The target is a putative polyhydroxyalkanoic acid system protein from Candidatus Accumulibacter.

Target sequence: MSDISIRRQHGKTRAEARASAEHMASELQDEFDLDYVWDGDVMTFKRPGIVGELVLDKQEVTLDISLGLMLFALKPTIEREAHRFFDENFPA

Starting nanobody, numbered sequentially along the chain: DVQLQASGGGSVQAGGSLRLSCVASQNVSSFKTVGWYRQVPGSQRERVALIRNDRPLYAGSVEGRFTISRDNAKNSIYLQMNNLKPEDSAVYYCRAMGDDVYWGQGTQVTVSS

Predicted structure:
Amino acid sequence: MSDISIRRQHGKTRAEARASAEHMASELQDEFDLDYVWDGDVMTFKRPGIVGELVLDKQEVTLDISLGLMLFALKPTIEREAHRFFDENFPA
Amino acid sequence: DVQLQASGGGSVQAGGSLRLSCVASQNVSSFKTVGWYRQVPGSQRERVALIRNDRPLYAGSVEGRFTISRDNAKNSIYLQMNNLKPEDSAVYYCRAMGDDVYWGQGTQVTVSS
């Protein structure tokens, strides 16, 4: 079970969804020093204490985040920030 | 230290079946996501199937032909591949995500026409 799980219908083409995910990843890298890599339609991102993955599917995008012990107390704050970035790049 | 050992690859004629296995050095139920990826030389590695919160997600090219499963008692992840096509030829890698991301070493699948 992931610590934070966000799932959304995106209504975008594959190319548009990829572009939105790249924009979000760039913001996360710039603001939080998160490294990311793609393996097909799955983006993995991490820094010490945070491991996450974003999966682009046909009409759905999902984001799962696993938090280390040191950051678990900040889960509500991290979850709020994850929702903010997700909403900005994959608006309902 | 998590280790994933993939096996079960081989050569098969089109229309045939193979079952890939991946044995983990720790309980596979502790991972958030488990799955299989494949890579053809010169291409990006791509998702074949994942299990996420006990729900499978398949790439469109394999849906209806491949089945991913997890056996927690055996610390194993499986990929049943039916109705194989030459375009399924690749190195198949198992992957697990928990406190980090872990990859197996891969097993070659070759499908001849």

Every structure and effect described here comes from computational prediction rather than measurement.

## Step 1: Positions 57, 99 and 100

Following Leu57→Ile, Asp99→Ser and Asp100→Gln, predicted binding is greatly reduced. In the starting nanobody, Leu57 in CDR2 and Asp99 in CDR3 only graze the target's Asp57 and Val51, respectively, while Asp100 forms a salt bridge with its Lys46. The variant cannot be placed reliably on the target, and no single swap can be blamed.

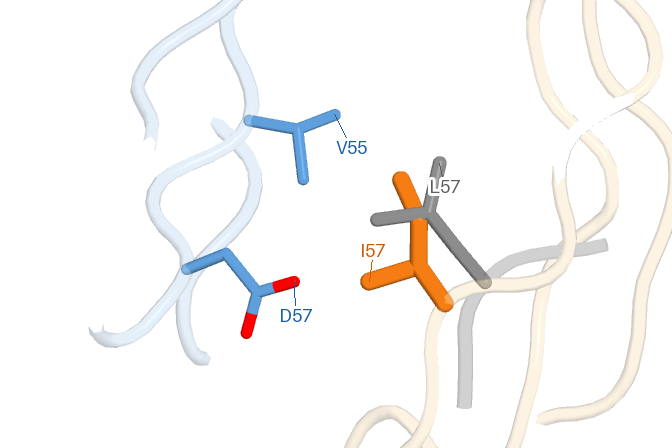
Leu57→Ile near the target's Val55 and Asp57, with the old side chain gray, the new one orange and target residues blue. Throughout, dashed lines are the polar contacts of just the one model drawn; a bond that most other predictions lack is treated as absent in the text.

## Step 2: Position 32

With Lys32→Thr, predicted affinity improves. Lys32 in CDR1 hydrogen-bonds to the backbone of the target's Met1 and rests against Met1, Ser2 and Ser66. Threonine keeps only the contact with Ser2, so the contacts alone do not explain the gain, though a compact side chain may fit more easily beside the target's N-terminus. This variant becomes the parent sequence, on which further swaps are made.

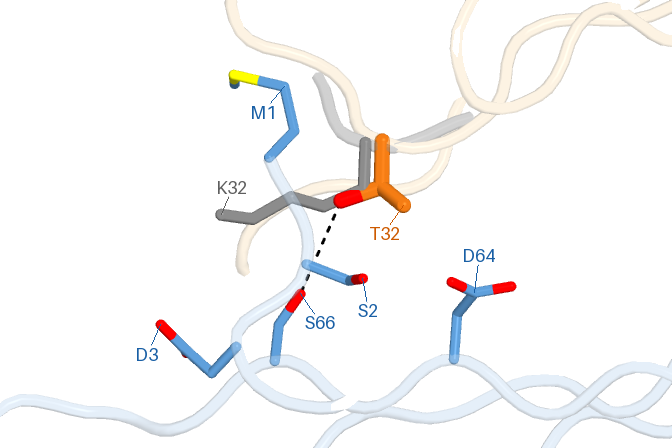
Lys32→Thr beside the target's Met1, Ser2, Asp64 and Ser66.

## Step 3: Positions 50, 99 and 100

The variant with Leu50→Val, Asp99→Phe and Asp100→Glu is predicted to bind far worse. In the parent, Leu50 in CDR2 brushes the target's Val42 and Val55, Asp99 brushes Val51, and Asp100 pairs with Lys46. Glutamate preserves the negative charge, yet no dependable binding geometry emerges and the cause is unclear. The parent stays.

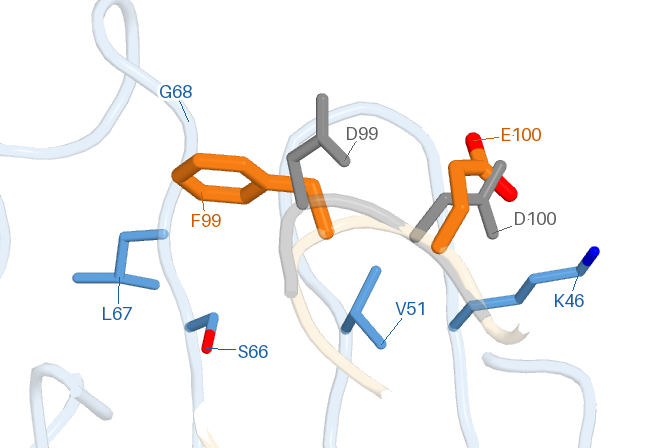
Asp99→Phe and Asp100→Glu near the target's Lys46, Val51 and Ser66.

## Step 4: Position 97

In the prediction, the Met97→Phe form performs far better than the parent. Met97 in CDR3 lies across the target's Val51, Gly52 and Glu53. Phenylalanine covers the same stretch and also reaches Asp64. Glycine has no side chain, so it probably leaves a flat patch that suits a rigid ring.

CDR1 engages more closely too: Ser30 makes a backbone hydrogen bond with the target's Met1, and Thr32 bonds to the backbone of Ser2 and touches Asp64. Although the nanobody's Gln44 loses a hydrogen bond to the target's Trp38 backbone, Phe97 is carried forward.

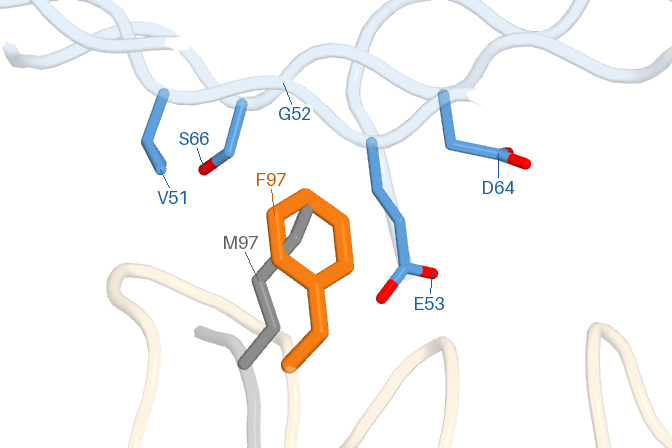
Met97→Phe with the target's Val51, Gly52, Glu53 and Asp64.

## Step 5: Positions 50, 52 and 53

With Leu50→Ile, Arg52→Leu and Asn53→His in CDR2, the modelled interaction gains strength. Ile50 touches the target's Val55, as leucine does. Leu52 gives up arginine's hydrogen bonds and its salt bridges with the target's Glu53 and Asp64, resting instead on Val55 and Thr62. His53 keeps asparagine's hydrogen bond to Asp64, leans against that residue and adds a bond to the target's Ser5.

The nanobody's Arg47 loses some contacts, including a salt bridge with the target's Asp41. Snug nonpolar contact may outweigh exposed charge pairs here, but this step cannot divide the credit. All three swaps join the parent sequence.

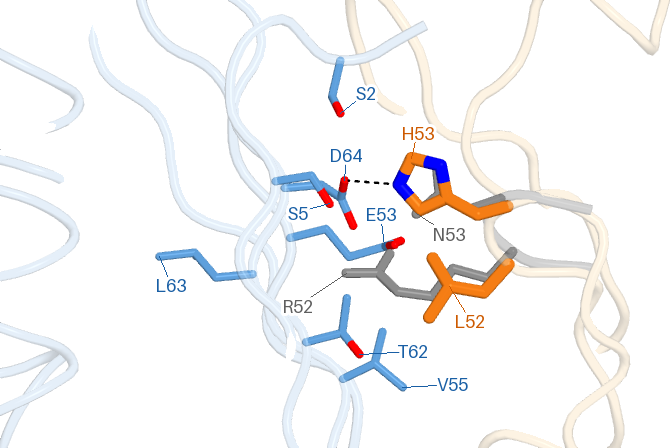
Arg52→Leu and Asn53→His among the target's Ser5, Glu53, Val55, Thr62 and Asp64.

## Step 6: Position 53

Following the reversal His53→Asn, predicted binding is reduced. Histidine's hydrogen bonds to the target's Ser5 and Asp64 give way to glancing contact with these residues and Met1. Asparagine may be too short to span both partners, which suggests that histidine contributes to the previous gain. His53 stays.

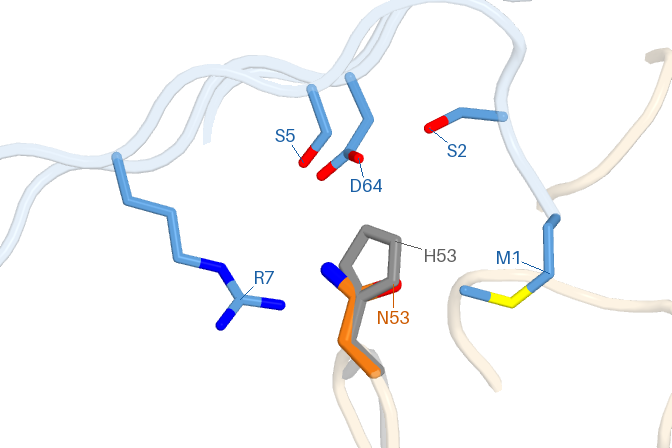
His53→Asn near the target's Met1, Ser5 and Asp64.

## Step 7: Position 53

With His53→Lys, predicted affinity is maintained. Lysine keeps the hydrogen bond to the target's Ser5 and meets Asp64 with a salt bridge, while the neighbouring Leu52 slips off the target's Val55. The position seems to need a hydrogen-bond donor with enough reach, and a ring is optional. With no clear gain, the parent keeps histidine.

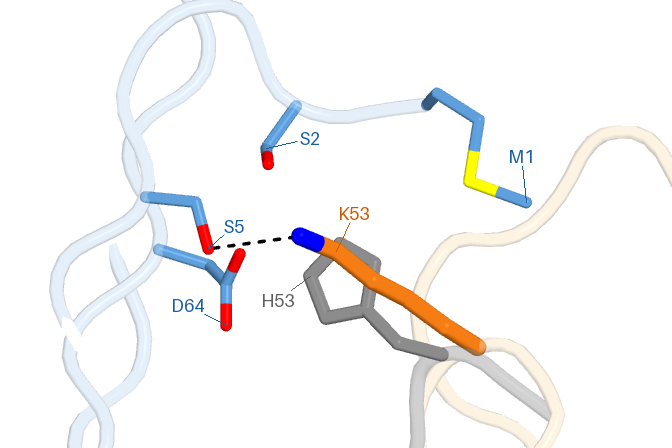
His53→Lys beside the target's Ser5 and Asp64.

## Step 8: Position 52

The Leu52→Gly variant is expected to bind far worse. Leucine's contacts with the target's Val55 and Thr62 vanish, and glycine makes no lasting replacement. His53 also loses its hydrogen bonds, and Thr33 no longer lies against the target's Glu53. New salt bridges, from the nanobody's Arg47 to Asp41 and its Asp54 to Arg7, fail to compensate. Leucine probably both fills space and steadies the loop, and it is retained.

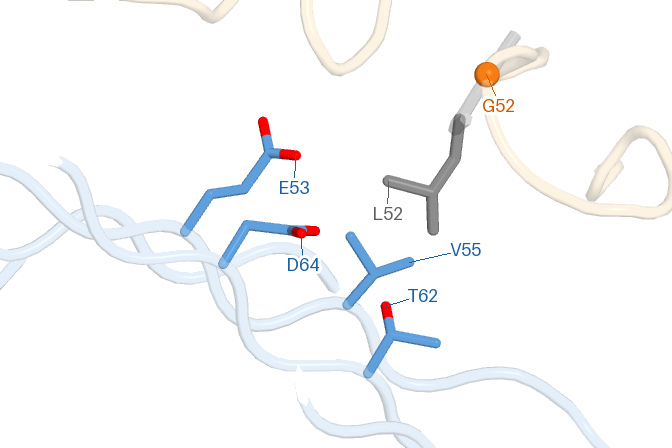
Leu52→Gly with the target's Glu53, Val55, Thr62 and Asp64.

## Step 9: Position 53

The His53→Asp form performs far worse than the parent in the prediction. Histidine bonds to the target's Ser5 and Asp64, whereas the aspartate variant has no trustworthy placement. A short, negative side chain facing Asp64 would probably be repelled, which fits the tolerance for lysine and the milder loss with asparagine. The swap is dropped.

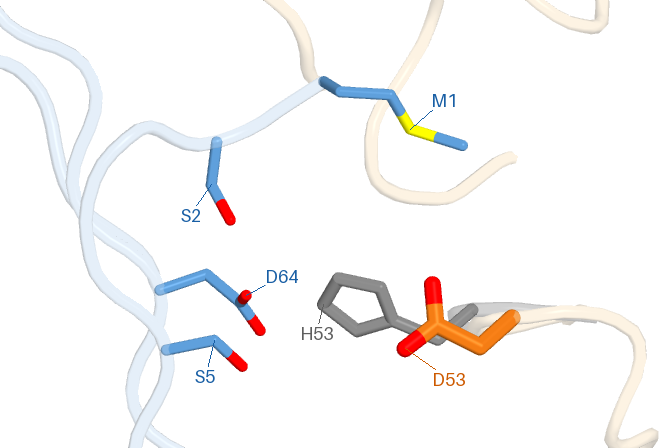
His53→Asp, laid onto the parent's pose, near the target's Ser5 and Asp64.

## Step 10: Position 30

With Ser30→Leu, the modelled interaction keeps the parent's strength. Both residues hydrogen-bond to the target's Met1 from backbone to backbone. That bond does not involve the side chain, which likely explains why the swap matters so little. Ser30 stays.

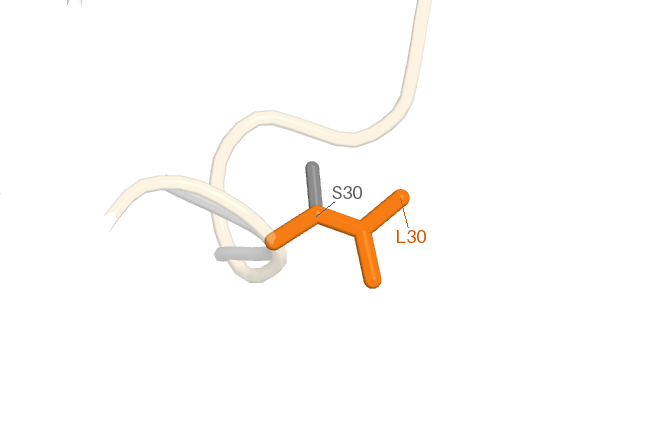
Ser30→Leu, with no target residue close enough to be drawn.

## Step 11: Position 32

Following Thr32→Tyr, predicted binding weakens. Tyrosine lies against the target's Met1 and Ser2 but lacks threonine's bond to the Ser2 backbone and its contact with Asp64. Hydrogen bonds from the nanobody's Ser30, His53 and Gly98 to the target's Met1, Ser5 and Ser66, respectively, also disappear. As with lysine, a large side chain seems less suited to this corner. Thr32 stays.

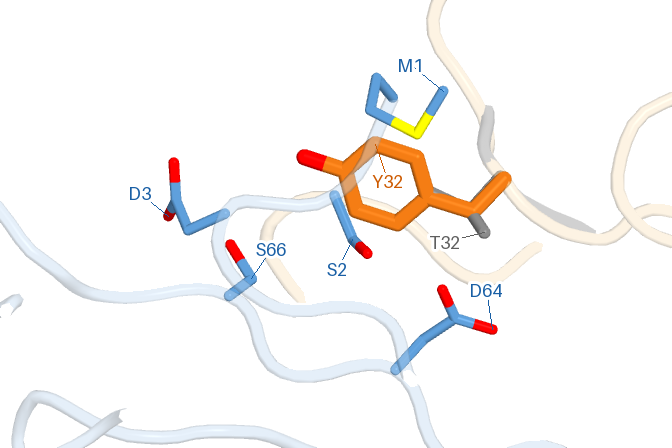
Thr32→Tyr beside the target's Met1, Ser2, Asp64 and Ser66.

## Step 12: Position 95

With Arg95→Tyr, computed affinity holds steady. Arg95 in CDR3 hydrogen-bonds to the target's Thr44 and forms a salt bridge with Glu53. Tyrosine lets go of Thr44 but lies against Glu53 and hydrogen-bonds to it, while the framework's Arg45 and Arg47 gain contacts. A neutral donor can apparently stand in for the charge. The parent keeps arginine.

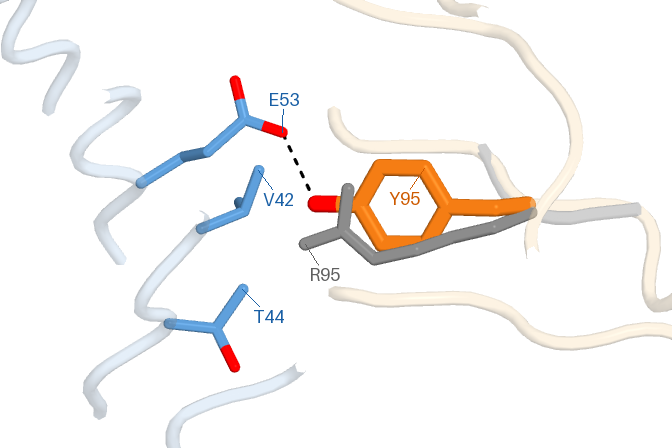
Arg95→Tyr with the target's Val42, Thr44 and Glu53.

## Step 13: Positions 58, 97 and 98

The variant with Tyr58→Lys, Phe97→His and Gly98→Phe is predicted to bind far worse. Position 58 in CDR2 only skims the target's Asp57 either way. His97 touches the target's Thr44, Val51 and Glu53 and bonds to Glu53, but leaves Gly52 and Asp64. Phe98 merely brushes Val51 and lacks glycine's backbone bond to Ser66.

CDR1 also loses its bonds to the target's N-terminus. A shifted CDR3 could be responsible, but the swaps cannot be judged separately, and none is kept.

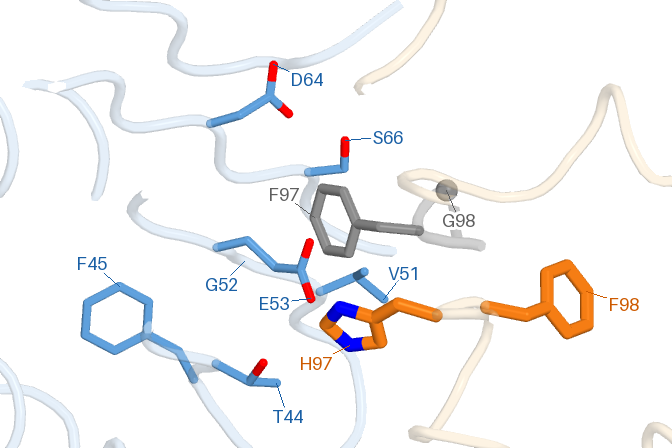
Phe97→His and Gly98→Phe near the target's Thr44, Val51, Gly52, Glu53 and Ser66.

## Step 14: Positions 52, 53 and 97

The form with Leu52→Arg, His53→Asn and Phe97→Arg fares far worse than the parent in the prediction. It replaces the residues that meet the target's Val55 and Thr62, its Ser5 and Asp64, and its Val51 to Glu53 stretch. No reliable complex emerges to show what the newcomers do. Asn53 is unfavorable alone, but the arginines' share is unknown. The parent stays.

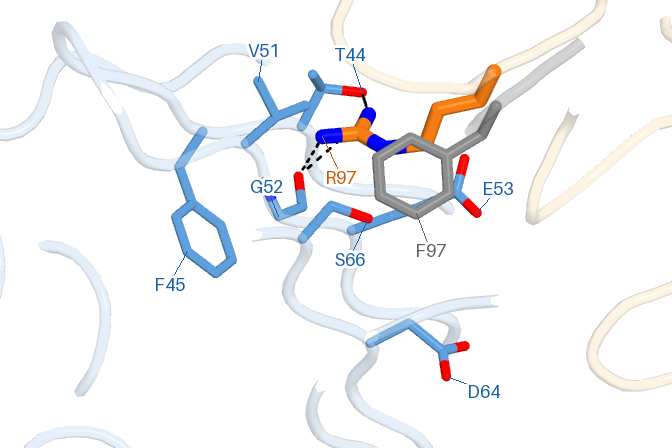
Phe97→Arg near the target's Val51, Gly52, Glu53 and Asp64.

## Step 15: Position 100

With Asp100→Gln, the modelled interaction is about as strong as the parent's. The salt bridge with the target's Lys46 disappears and glutamine only grazes Val51, while the nanobody's Arg47 regains its pairing with the target's Asp41. The Lys46 bridge thus appears dispensable. This swap alone is unlikely to explain the loss in step 1, although the parent differs there. Asp100 stays.

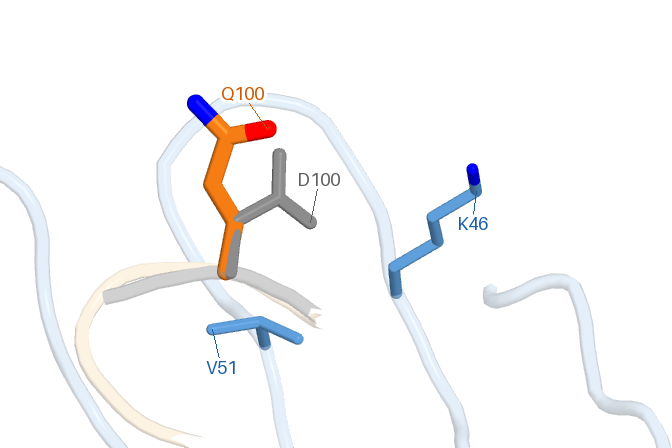
Asp100→Gln near the target's Lys46 and Val51.

## Step 16: Position 97

Following Phe97→Arg alone, predicted binding is reduced. Arginine forms salt bridges with the target's Glu53 and Asp64 and a hydrogen bond to Ser66, but no longer covers Gly52. The nanobody's Ser30, Thr32 and Leu52 also lose contact with the target's Met1, Asp64 and Val55, respectively. The ring's fit seems to be worth more than the added charge pairs, and Phe97 stays.

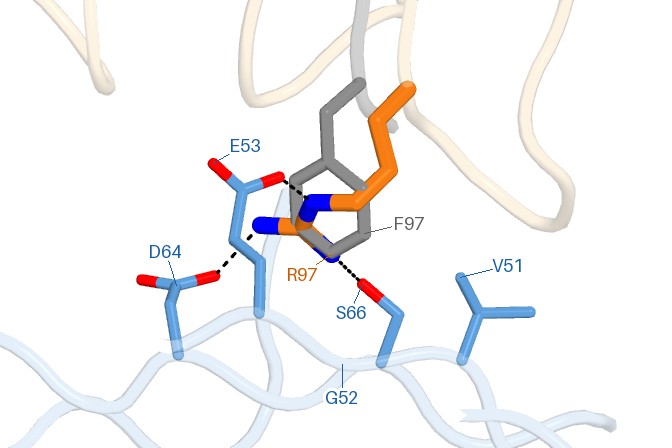
Phe97→Arg with the target's Val51, Gly52, Glu53, Asp64 and Ser66.

## What this target wants from a binder

The best design is the parent sequence from step 5, carrying Lys32→Thr, Leu50→Ile, Arg52→Leu, Asn53→His and Met97→Phe. It is predicted to bind far better than the starting nanobody, with a confidently modelled interface.

Final sequence: DVQLQASGGGSVQAGGSLRLSCVASQNVSSFTTVGWYRQVPGSQRERVAIILHDRPLYAGSVEGRFTISRDNAKNSIYLQMNNLKPEDSAVYYCRAFGDDVYWGQGTQVTVSS

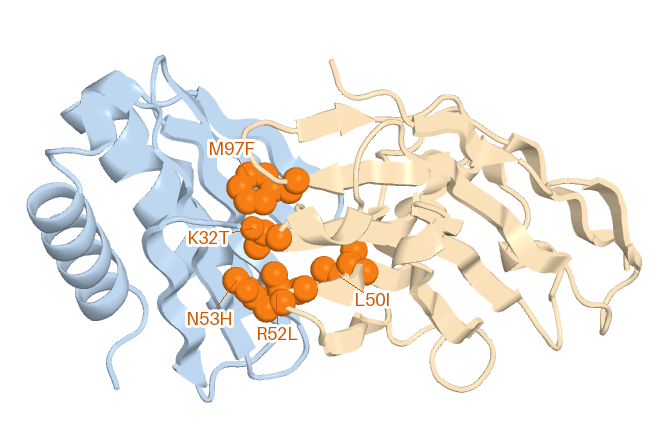
The final complex, with the target pale blue, the nanobody pale orange and the side chains that differ from the start as orange spheres.

The predictions favor a nonpolar ring at nanobody position 97 over the target's Val51, Gly52 and Glu53, and leucine at 52 against its Val55 and Thr62. At 53 they favor a donor that reaches both Ser5 and Asp64 of the target, either histidine or lysine. At 32 they favor compact threonine beside the target's N-terminus.

Nanobody positions 30, 95 and 100 tolerate the single swaps tried. Its Thr33, Tyr37, Arg45, Arg47 and Trp103 also contact the target but remain untested, and Ile50 is never assessed alone.

The predictions argue against bulk at 32, glycine at 52, asparagine or especially aspartate at 53, and arginine at 97. Although this face of the target is rich in acidic residues, the models tend to reward close fit more than extra salt bridges.